Student: Which surface of the target does this nanobody cover?

Tutor: A largely helical face of a DUF3168 domain-containing protein from Tetragenococcus halophilus, together with neighboring loops. Hydrophobic side chains lie there among charged and polar ones. All the structures and binding outcomes we discuss are computed, not measured.

Student: The target sequence is MDFINAALPLVKFYNDTLDLFESVRANKLDSGAPLPALMVKQVDRTTIQLLVRADDDIEAMNLCEFIGNDIKRNFDRVKGINIFDIDFQTTPTPDLDEETDKPECWCYLDIKYFEN

The starting nanobody, our first parent sequence, is QVQLVESGGGLAKPGGSLRLSCVATGTVFGLATLGWYRQAPGKDRELVAEITSGGSTNYADSVKGRFTISRDDAKNAVYLQMSDLKSEDTAVYYCNINVKIPASGRTVELNYWGQGTRVTVSS

The two are predicted to dock like this:
């Protein structure tokens, strides 16, 4: 069974369509990434991590909640995503990036694939 | 990037009807508030109607009962049905996509505007 990466289509989609984030990246954010920044990481076959880093903690939390909800509502518009459904596994959780001391907020999303 | 294209403007007589359409190229956030604004010559741009992602609507008092906003998220479109048109409705009408994200001591706001479509109501 081929692995289907949903994170890369999401990164391309949000880079192409919105000015909400100064940067959108797969897998990690560099310490110098322009903020606010979104990271999308495929953690395993059925799990994606979203992580937002921002200049303030309220912004990070609200952006993380917003983008997770937007993905849930709009994933079927994302070219190449090829999944049946996606929804929150965890609620947005505030955190701090230890390298940059910038506020972050992350959550995990669960993917459901089409049956073969 | 997102681009908004309005259509449906033109010349109408008092009591007439027009339907404005706005289609976004690219994609529209499903959580965005969509709206129509207008600007008459020599006046500030004002809200005409808006519709939230949940379908809640808000109308300027001057158009309540005459105008109806609707959205079709599958088509990336927002519409304004204008009925019982009056000379005071003469303006350039603009389509808007708005996202507001609260932050500490400020709001991160994203606004996309169309180029506008002219509506003229005259006898």
């Amino acid at each position: 069974m081929d692995f289907i990466n949903a994170a890369l289509p999401l990164v391309k989609f949000y880079n192409d369509t919105l000015d909400l984030f100064e940067s959108v990246r797969a897998n990690k954010l560099d310490s110098g990434a322009p903020l606010p920044a979104l990271m999308v990481k495929q953690v395993d076959r059925t799990t994606i991590q979203l992580l937002v880093r921002a200049d303030d903690d309220i912004e990070a939390m609200n952006l993380c909640e917003f983008i997770g909800n937007d993905i849930k509502r709009n994933f079927d518009r994302v070219k190449g995503i090829n999944i049946f459904d996606i929804d929150f596994q965890t609620t947005p959780t505030p955190d701090l990036d230890e390298e940059t001391d910038k506020p972050e907020c992350w959550c995990y999303l669960d993917i459901k694939y089409f049956e073969n | 990037q997102v681009q908004l294209v309005e259509s449906g403007g033109g010349l109408a007589k008092p009591g007439g009807s027009l339907r404005l359409s706005c289609v976004a190229t690219g994609t529209v956030f499903g959580l965005a508030t969509l709206g129509w604004y207008r600007q008459a010559p020599g006046k500030d741009r004002e809200l005409v109607a808006e519709i939230t992602s949940g379908g809640s609507t808000n109308y300027a008092d001057s158009v309540k009962g005459r105008f109806t906003i609707s959205r079709d998220d599958a088509k990336n479109a927002v519409y304004l049905q204008m009925s019982d048109l009056k000379s005071e409705d003469t303006a350039v009408y603009y389509c808007n996509i708005n996202v507001k994200i609260p932050a500490s001591g400020r709001t991160v706001e994203l606004n996309y505007w169309g180029q506008g479509t002219r509506v003229t109501v005259s006898s």

Numbering runs sequentially along each chain, with no antibody scheme. How do the two meet?

Tutor: The binder's CDR1 lies across target F13, T17, L18, L20, F66 and D70. Its CDR3 reaches from target L20 and F66 toward N62 and the acidic D56 and E59, while its framework hydrogen-bonds to target R77.

Student: What does S104H in CDR3 do?

Tutor: It is predicted to bind worse. Binder S104 hydrogen-bonds to target D56 through both backbone and side chain, and with histidine the complex cannot be placed reliably. The ring may be too bulky for that close approach.

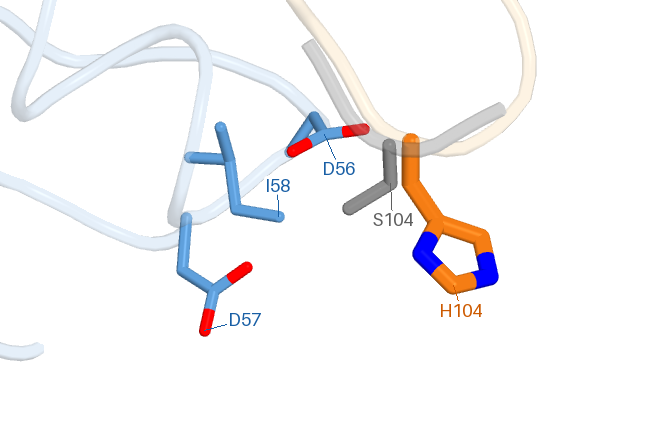
S104H near target D56, D57 and I58, with the old side chain gray, the new one orange and target residues blue. In every panel, a dashed line is a polar contact in that particular model; the text counts only contacts that most of the models share.

Student: And L31I+P102Y?

Tutor: The predicted effect is strongly negative. Binder L31 rests against target F66, N69, D70 and R73, while P102 touches target N62 and hydrogen-bonds to it through the backbone. The variant has no dependable binding mode, and this pair alone cannot tell us which mutation is responsible.

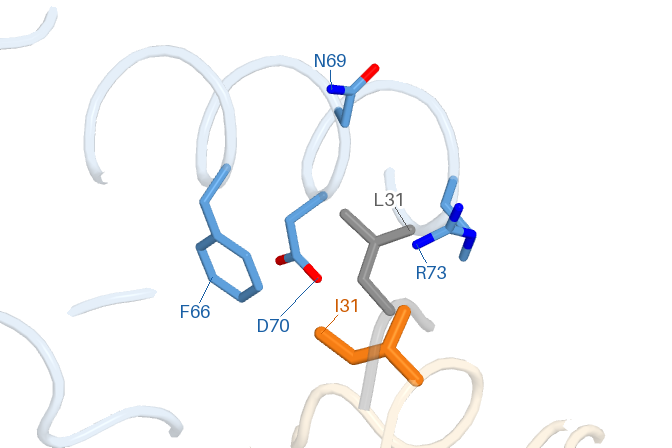
L31I beside target F66, N69, D70 and R73.

Student: What about V28H+G30Y, both in CDR1?

Tutor: That is expected to hurt a great deal. Binder V28 only grazes target N74 and R77, and the G30 backbone hydrogen-bonds to target D70. With both rings added, the binder's placement becomes uncertain, so I cannot say whether either would fit alone.

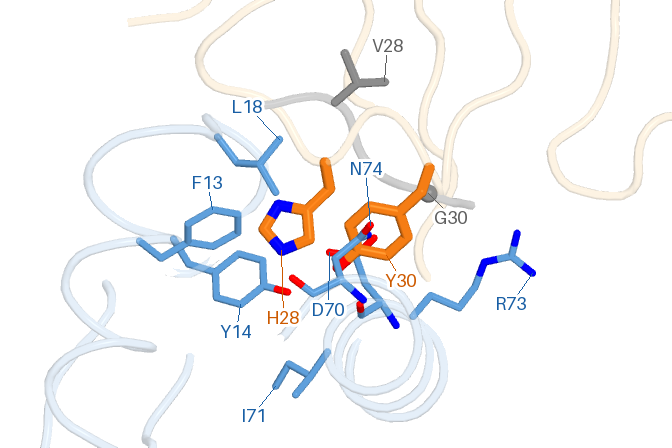
V28H+G30Y laid onto the parent's pose, near target D70, R73 and N74.

Student: How does L31M fare?

Tutor: It is predicted to bind better, and becomes the parent sequence. Methionine keeps leucine's contacts with target F66 and N69 but eases away from D70 and R73. Its flexible, unbranched chain may settle more comfortably against the helix, though the contacts alone do not explain the gain.

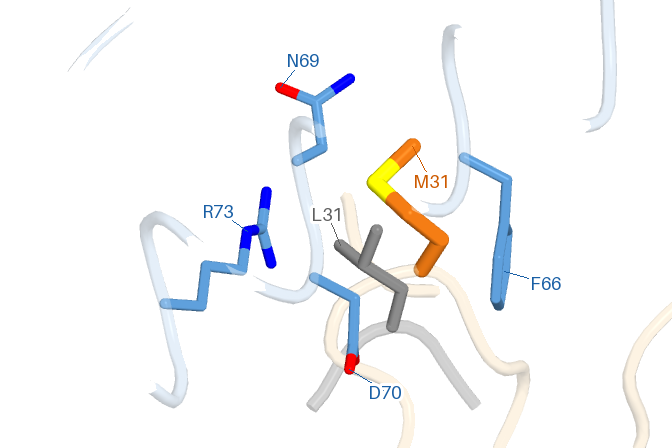
L31M beside target F66, N69, D70 and R73.

Student: From that parent, what happens with G30S+R106V?

Tutor: This variant is predicted to bind much more weakly, with no reliable pose. In the parent, the binder's G30 backbone hydrogen-bonds to target D70 and R73, and R106 forms a salt bridge with target E59. Valine cannot pair with that charge, and serine may restrict the loop, so either could contribute.

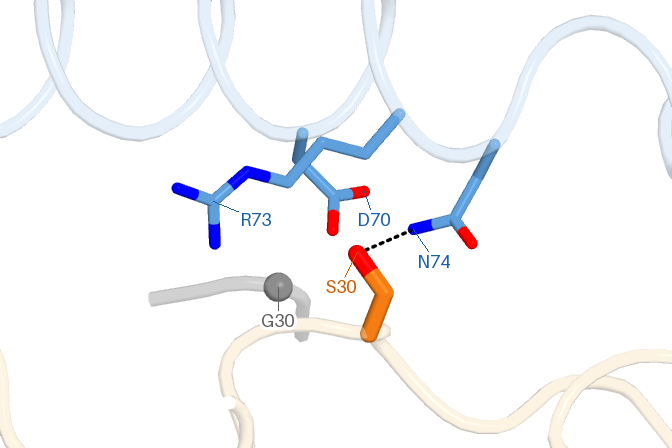
G30S near target D70, R73 and N74.

Student: And V28P+P102Y?

Tutor: The pair is computed to be very unfavorable, and the arrangement of the complex is uncertain. The binder's V28 backbone hydrogen-bonds to target N74, and P102 meets target N62. Proline constrains the backbone, so adding one to CDR1 and removing one from CDR3 could reshape both loops.

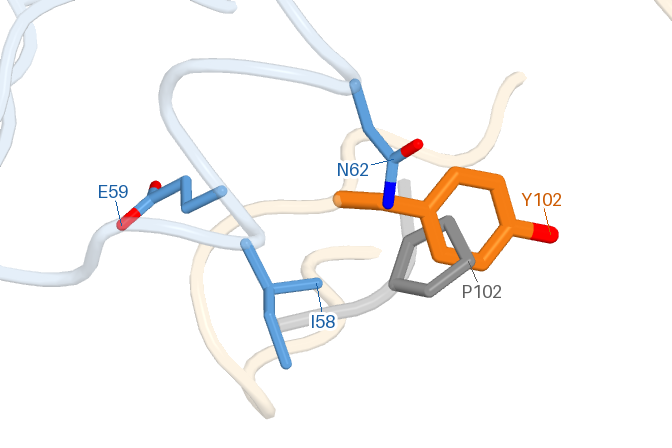
P102Y, with the variant laid onto the parent's pose, near target I58, E59 and N62.

Student: What does P102Y do by itself?

Tutor: It is predicted to bind far worse. This mutation alone is enough to leave the binder without a dependable placement. I infer that proline shapes CDR3 for its backbone hydrogen bond to target N62, or that tyrosine is too large there. It could also account for the earlier pairs containing it.

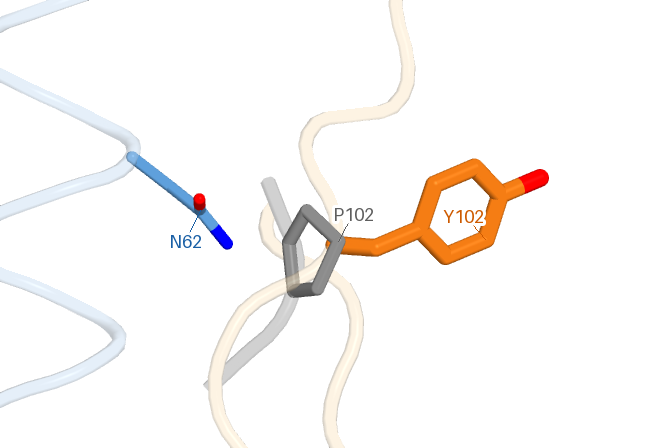
P102Y beside target N62.

Student: What if the variant is V99G+P102Y?

Tutor: The predicted effect is again strongly negative, with no trustworthy pose. Binder V99 leans on target F66, and glycine removes the side chain that does so. Since P102Y is already so damaging, we learn little about V99 itself.

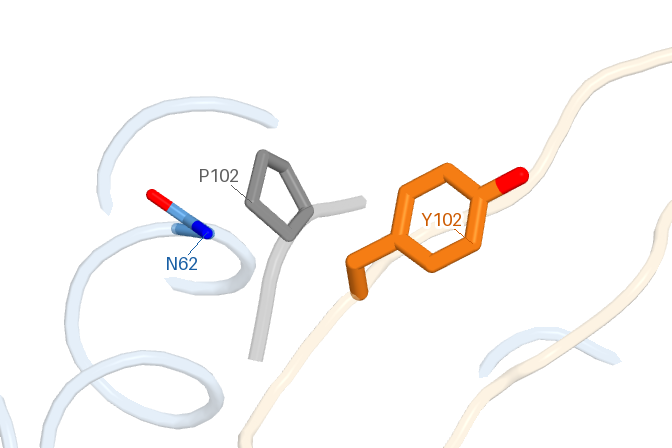
P102Y next to target N62, in the variant that also carries V99G.

Student: How about M31L+A103L?

Tutor: Together they are expected to hurt badly. Binder M31 contacts target F66 and N69, and A103 sits against target E59, but the variant cannot be positioned with confidence. Leucine at 31 is compatible with the starting pose, which casts suspicion on the larger residue at 103, although that mutation is not isolated.

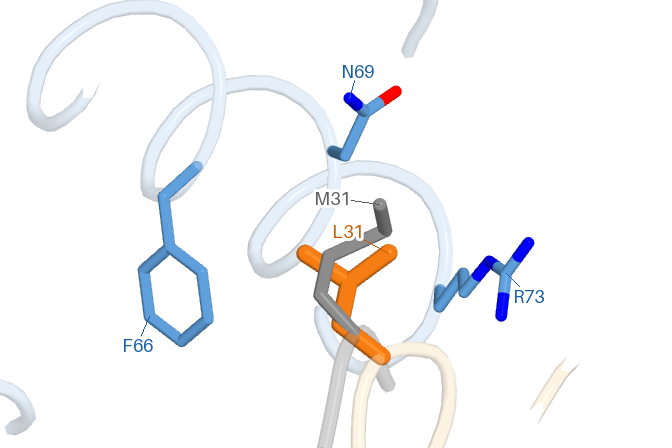
M31L near target F66, N69 and R73.

Student: And M31L+A103G?

Tutor: That is also predicted to bind much more weakly. Here there is a pose to read, with L31 touching target F66, N69 and R73. G103 only skims target D56, I58 and E59, and binder P102 loses its packing against target N62. Alanine's methyl group may help seat the CDR3 tip, but giving up methionine probably contributes too.

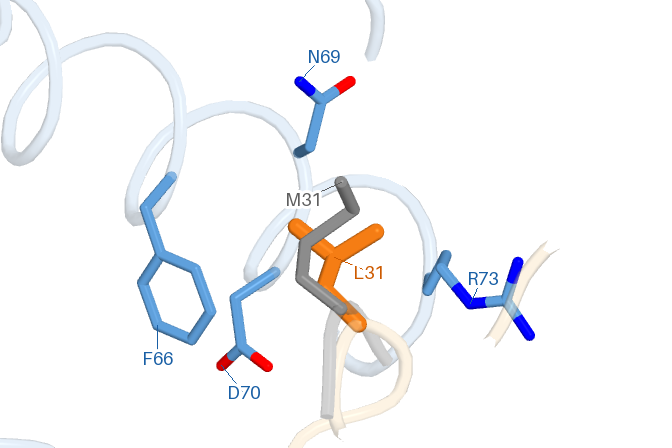
M31L among target F66, N69, D70 and R73.

Student: What comes of P102R+L110Y?

Tutor: It is computed to be highly unfavorable. Binder L110 lies against target D19 and L20, and P102 against N62, but the variant's contacts are too uncertain to interpret. Losing the proline again is a plausible cause, leaving the effect of Y110 unresolved.

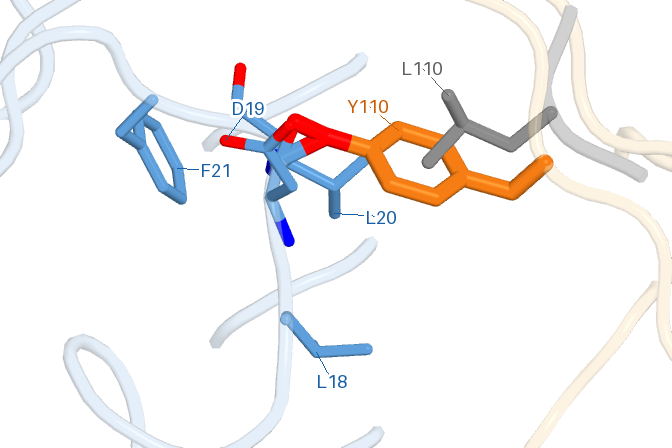
L110Y near target L18, D19, L20 and F21.

Student: What about V108R in CDR3?

Tutor: It is predicted to bind far worse. Binder V108 hardly reaches target E59, whereas arginine hydrogen-bonds to the backbone of target D19 and touches P36. Meanwhile, binder R106 loses its salt bridge to E59. The new contacts may pull the loop out of position, or the nearby arginines may repel each other. Added contacts can come at the expense of existing ones.

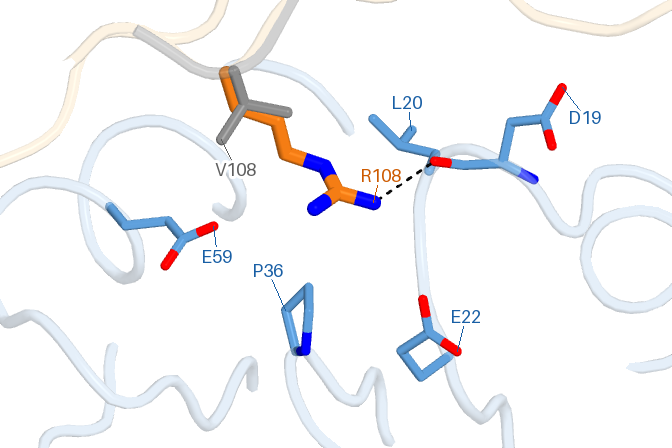
V108R with target D19, L20, E22, P36 and E59.

Student: And V28I?

Tutor: Predicted binding is essentially unchanged, so the parent sequence stays. The backbone hydrogen bond from binder position 28 to target N74 gives way to glancing contact with N74 and R77, while binder S53 gains a backbone hydrogen bond to target R73. These shifts may cancel, and the extra carbon seems to find little to cover.

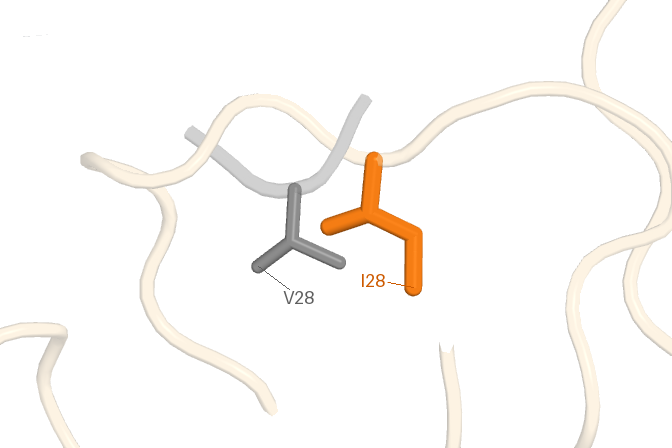
V28I, with no target residue close enough to be drawn.

Student: What does F29Y+S104D do?

Tutor: It is predicted to bind much more tightly, and both mutations enter the parent sequence. Binder F29 contacts target L18, L20 and F66. Tyrosine keeps these, extends to Y14, T17 and D70, and hydrogen-bonds to the L18 backbone. That suits a hydrophobic pocket with a polar partner for the hydroxyl.

Binder D104 keeps the backbone hydrogen bond to target D56, loses serine's side-chain bond, and nestles against D56 and I58. Elsewhere, binder V2 meets target L18, V108 meets E59 and S53 bonds to R73, while L110 leaves D19 and L20. Tyrosine offers the clearer explanation, especially as D104 brings like charges together, but neither mutation is isolated.

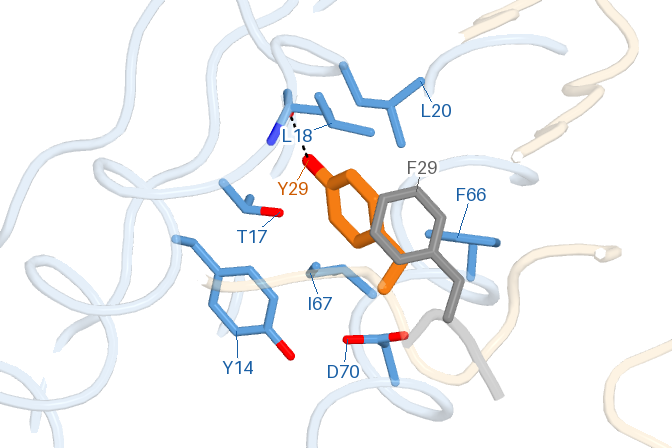
F29Y among target Y14, T17, L18, L20, F66, I67 and D70.

Student: From there, how does T27S+G30F fare?

Tutor: It is expected to help, and this variant becomes the parent sequence. Binder S27 retains threonine's contacts with target F13 and T17, including the backbone hydrogen bond to T17, and adds D16. F30 keeps the backbone bond to target D70 while laying its ring against R73, N74 and R77, whose long arginine side chains can accommodate an aromatic face.

Binder I101 also gains target L20, and the S53 bond to R73 disappears. The credit belongs to the pair, but clearly position 30 can hold a ring, so bulk there is not enough to explain the result for V28H+G30Y.

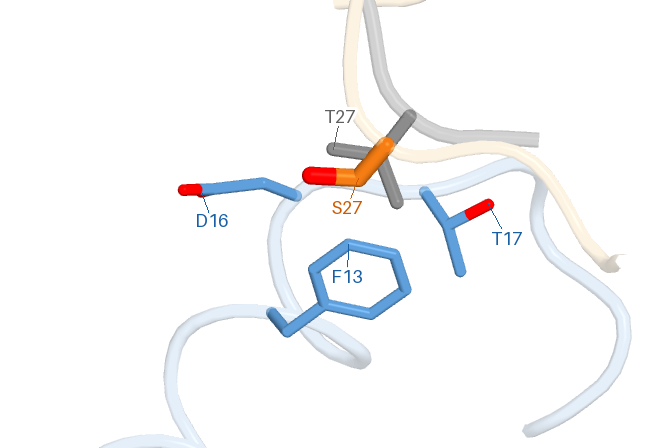
T27S beside target F13, D16 and T17.

Student: What happens with F30G+I101A?

Tutor: The predicted effect is strongly negative, and no reliable pose emerges. Glycine removes the ring covering target R73, N74 and R77, while alanine shortens a side chain that spans target L20, N62, L63 and F66. Earlier parents hold their pose with G30, so I suspect the lost hydrophobic bulk at 101, though both may matter.

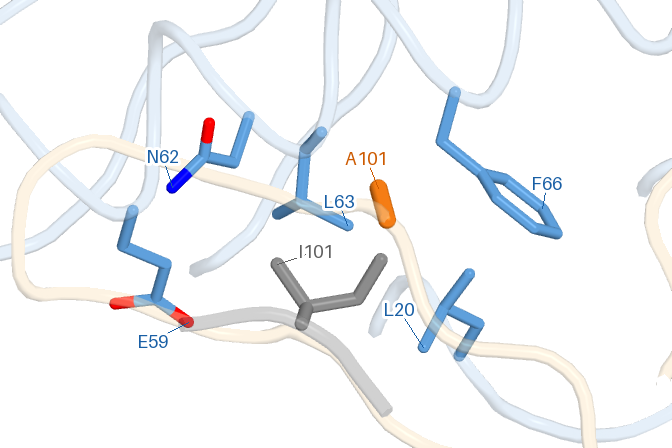
I101A, with the variant laid onto the parent's pose, near target L20, E59, N62, L63 and F66.

Student: And Y29W+P102H?

Tutor: It is predicted to bind much worse, with the binder's placement uncertain. Tryptophan is larger than Y29 and lacks its hydroxyl for the target L18 backbone. Histidine replaces the proline beside target N62, as in other unfavorable variants, so we cannot conclude that the pocket rejects tryptophan.

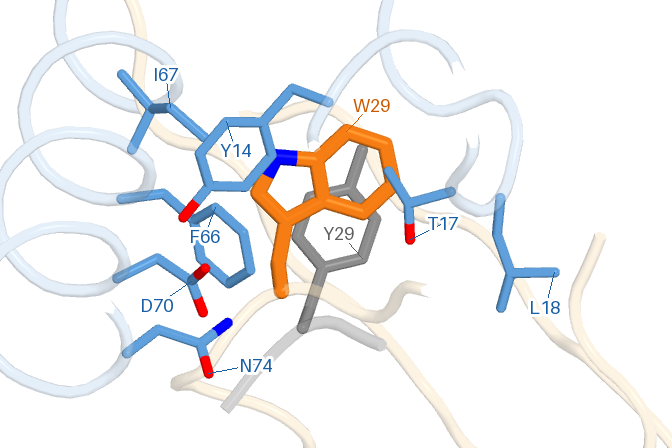
Y29W, with the variant laid onto the parent's pose, among target Y14, T17, L18, F66, I67, D70 and N74.

Student: Which design comes out best overall?

Tutor: The one carrying T27S+F29Y+G30F+L31M+S104D. It is predicted to bind far better than the start, and its modelled interface is confident. Its sequence is QVQLVESGGGLAKPGGSLRLSCVATGSVYFMATLGWYRQAPGKDRELVAEITSGGSTNYADSVKGRFTISRDDAKNAVYLQMSDLKSEDTAVYYCNINVKIPADGRTVELNYWGQGTRVTVSS

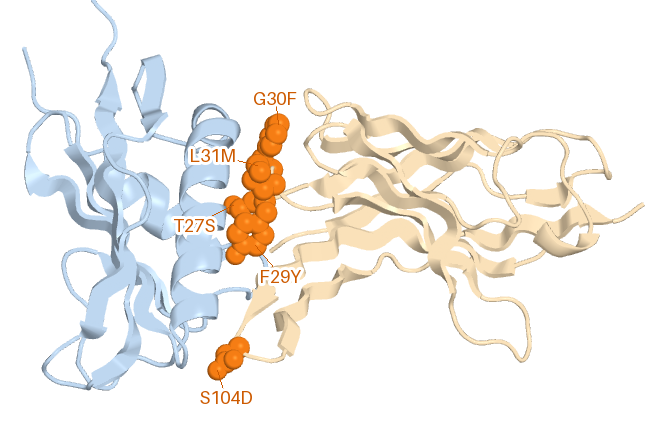
The whole final complex, with the target pale blue, the binder pale orange and the side chains that differ from the start as orange spheres.

Student: So what does this target want from a binder?

Tutor: The predictions favor covering the hydrophobic patch around target L18, L20 and F66 with tyrosine at binder position 29, methionine at 31, and aliphatic side chains at 99 and 101. They favor phenylalanine at 30 against target R73 and R77, together with a small serine at 27. Backbone hydrogen bonds to target T17, D70 and N74 frame CDR1, and binder D73 and N76 bond to target R77.

At the CDR3 tip, they favor proline at 102 against target N62, alanine at 103, a short polar residue at 104, and arginine at 106 to pair with target D56 and E59. The clearest mutations to avoid are P102Y, V108R and, less severely, S104H. Other replacements of binder P102, shrinking I101, resizing A103 and removing the R106 charge also look risky, though that evidence comes only from paired mutations.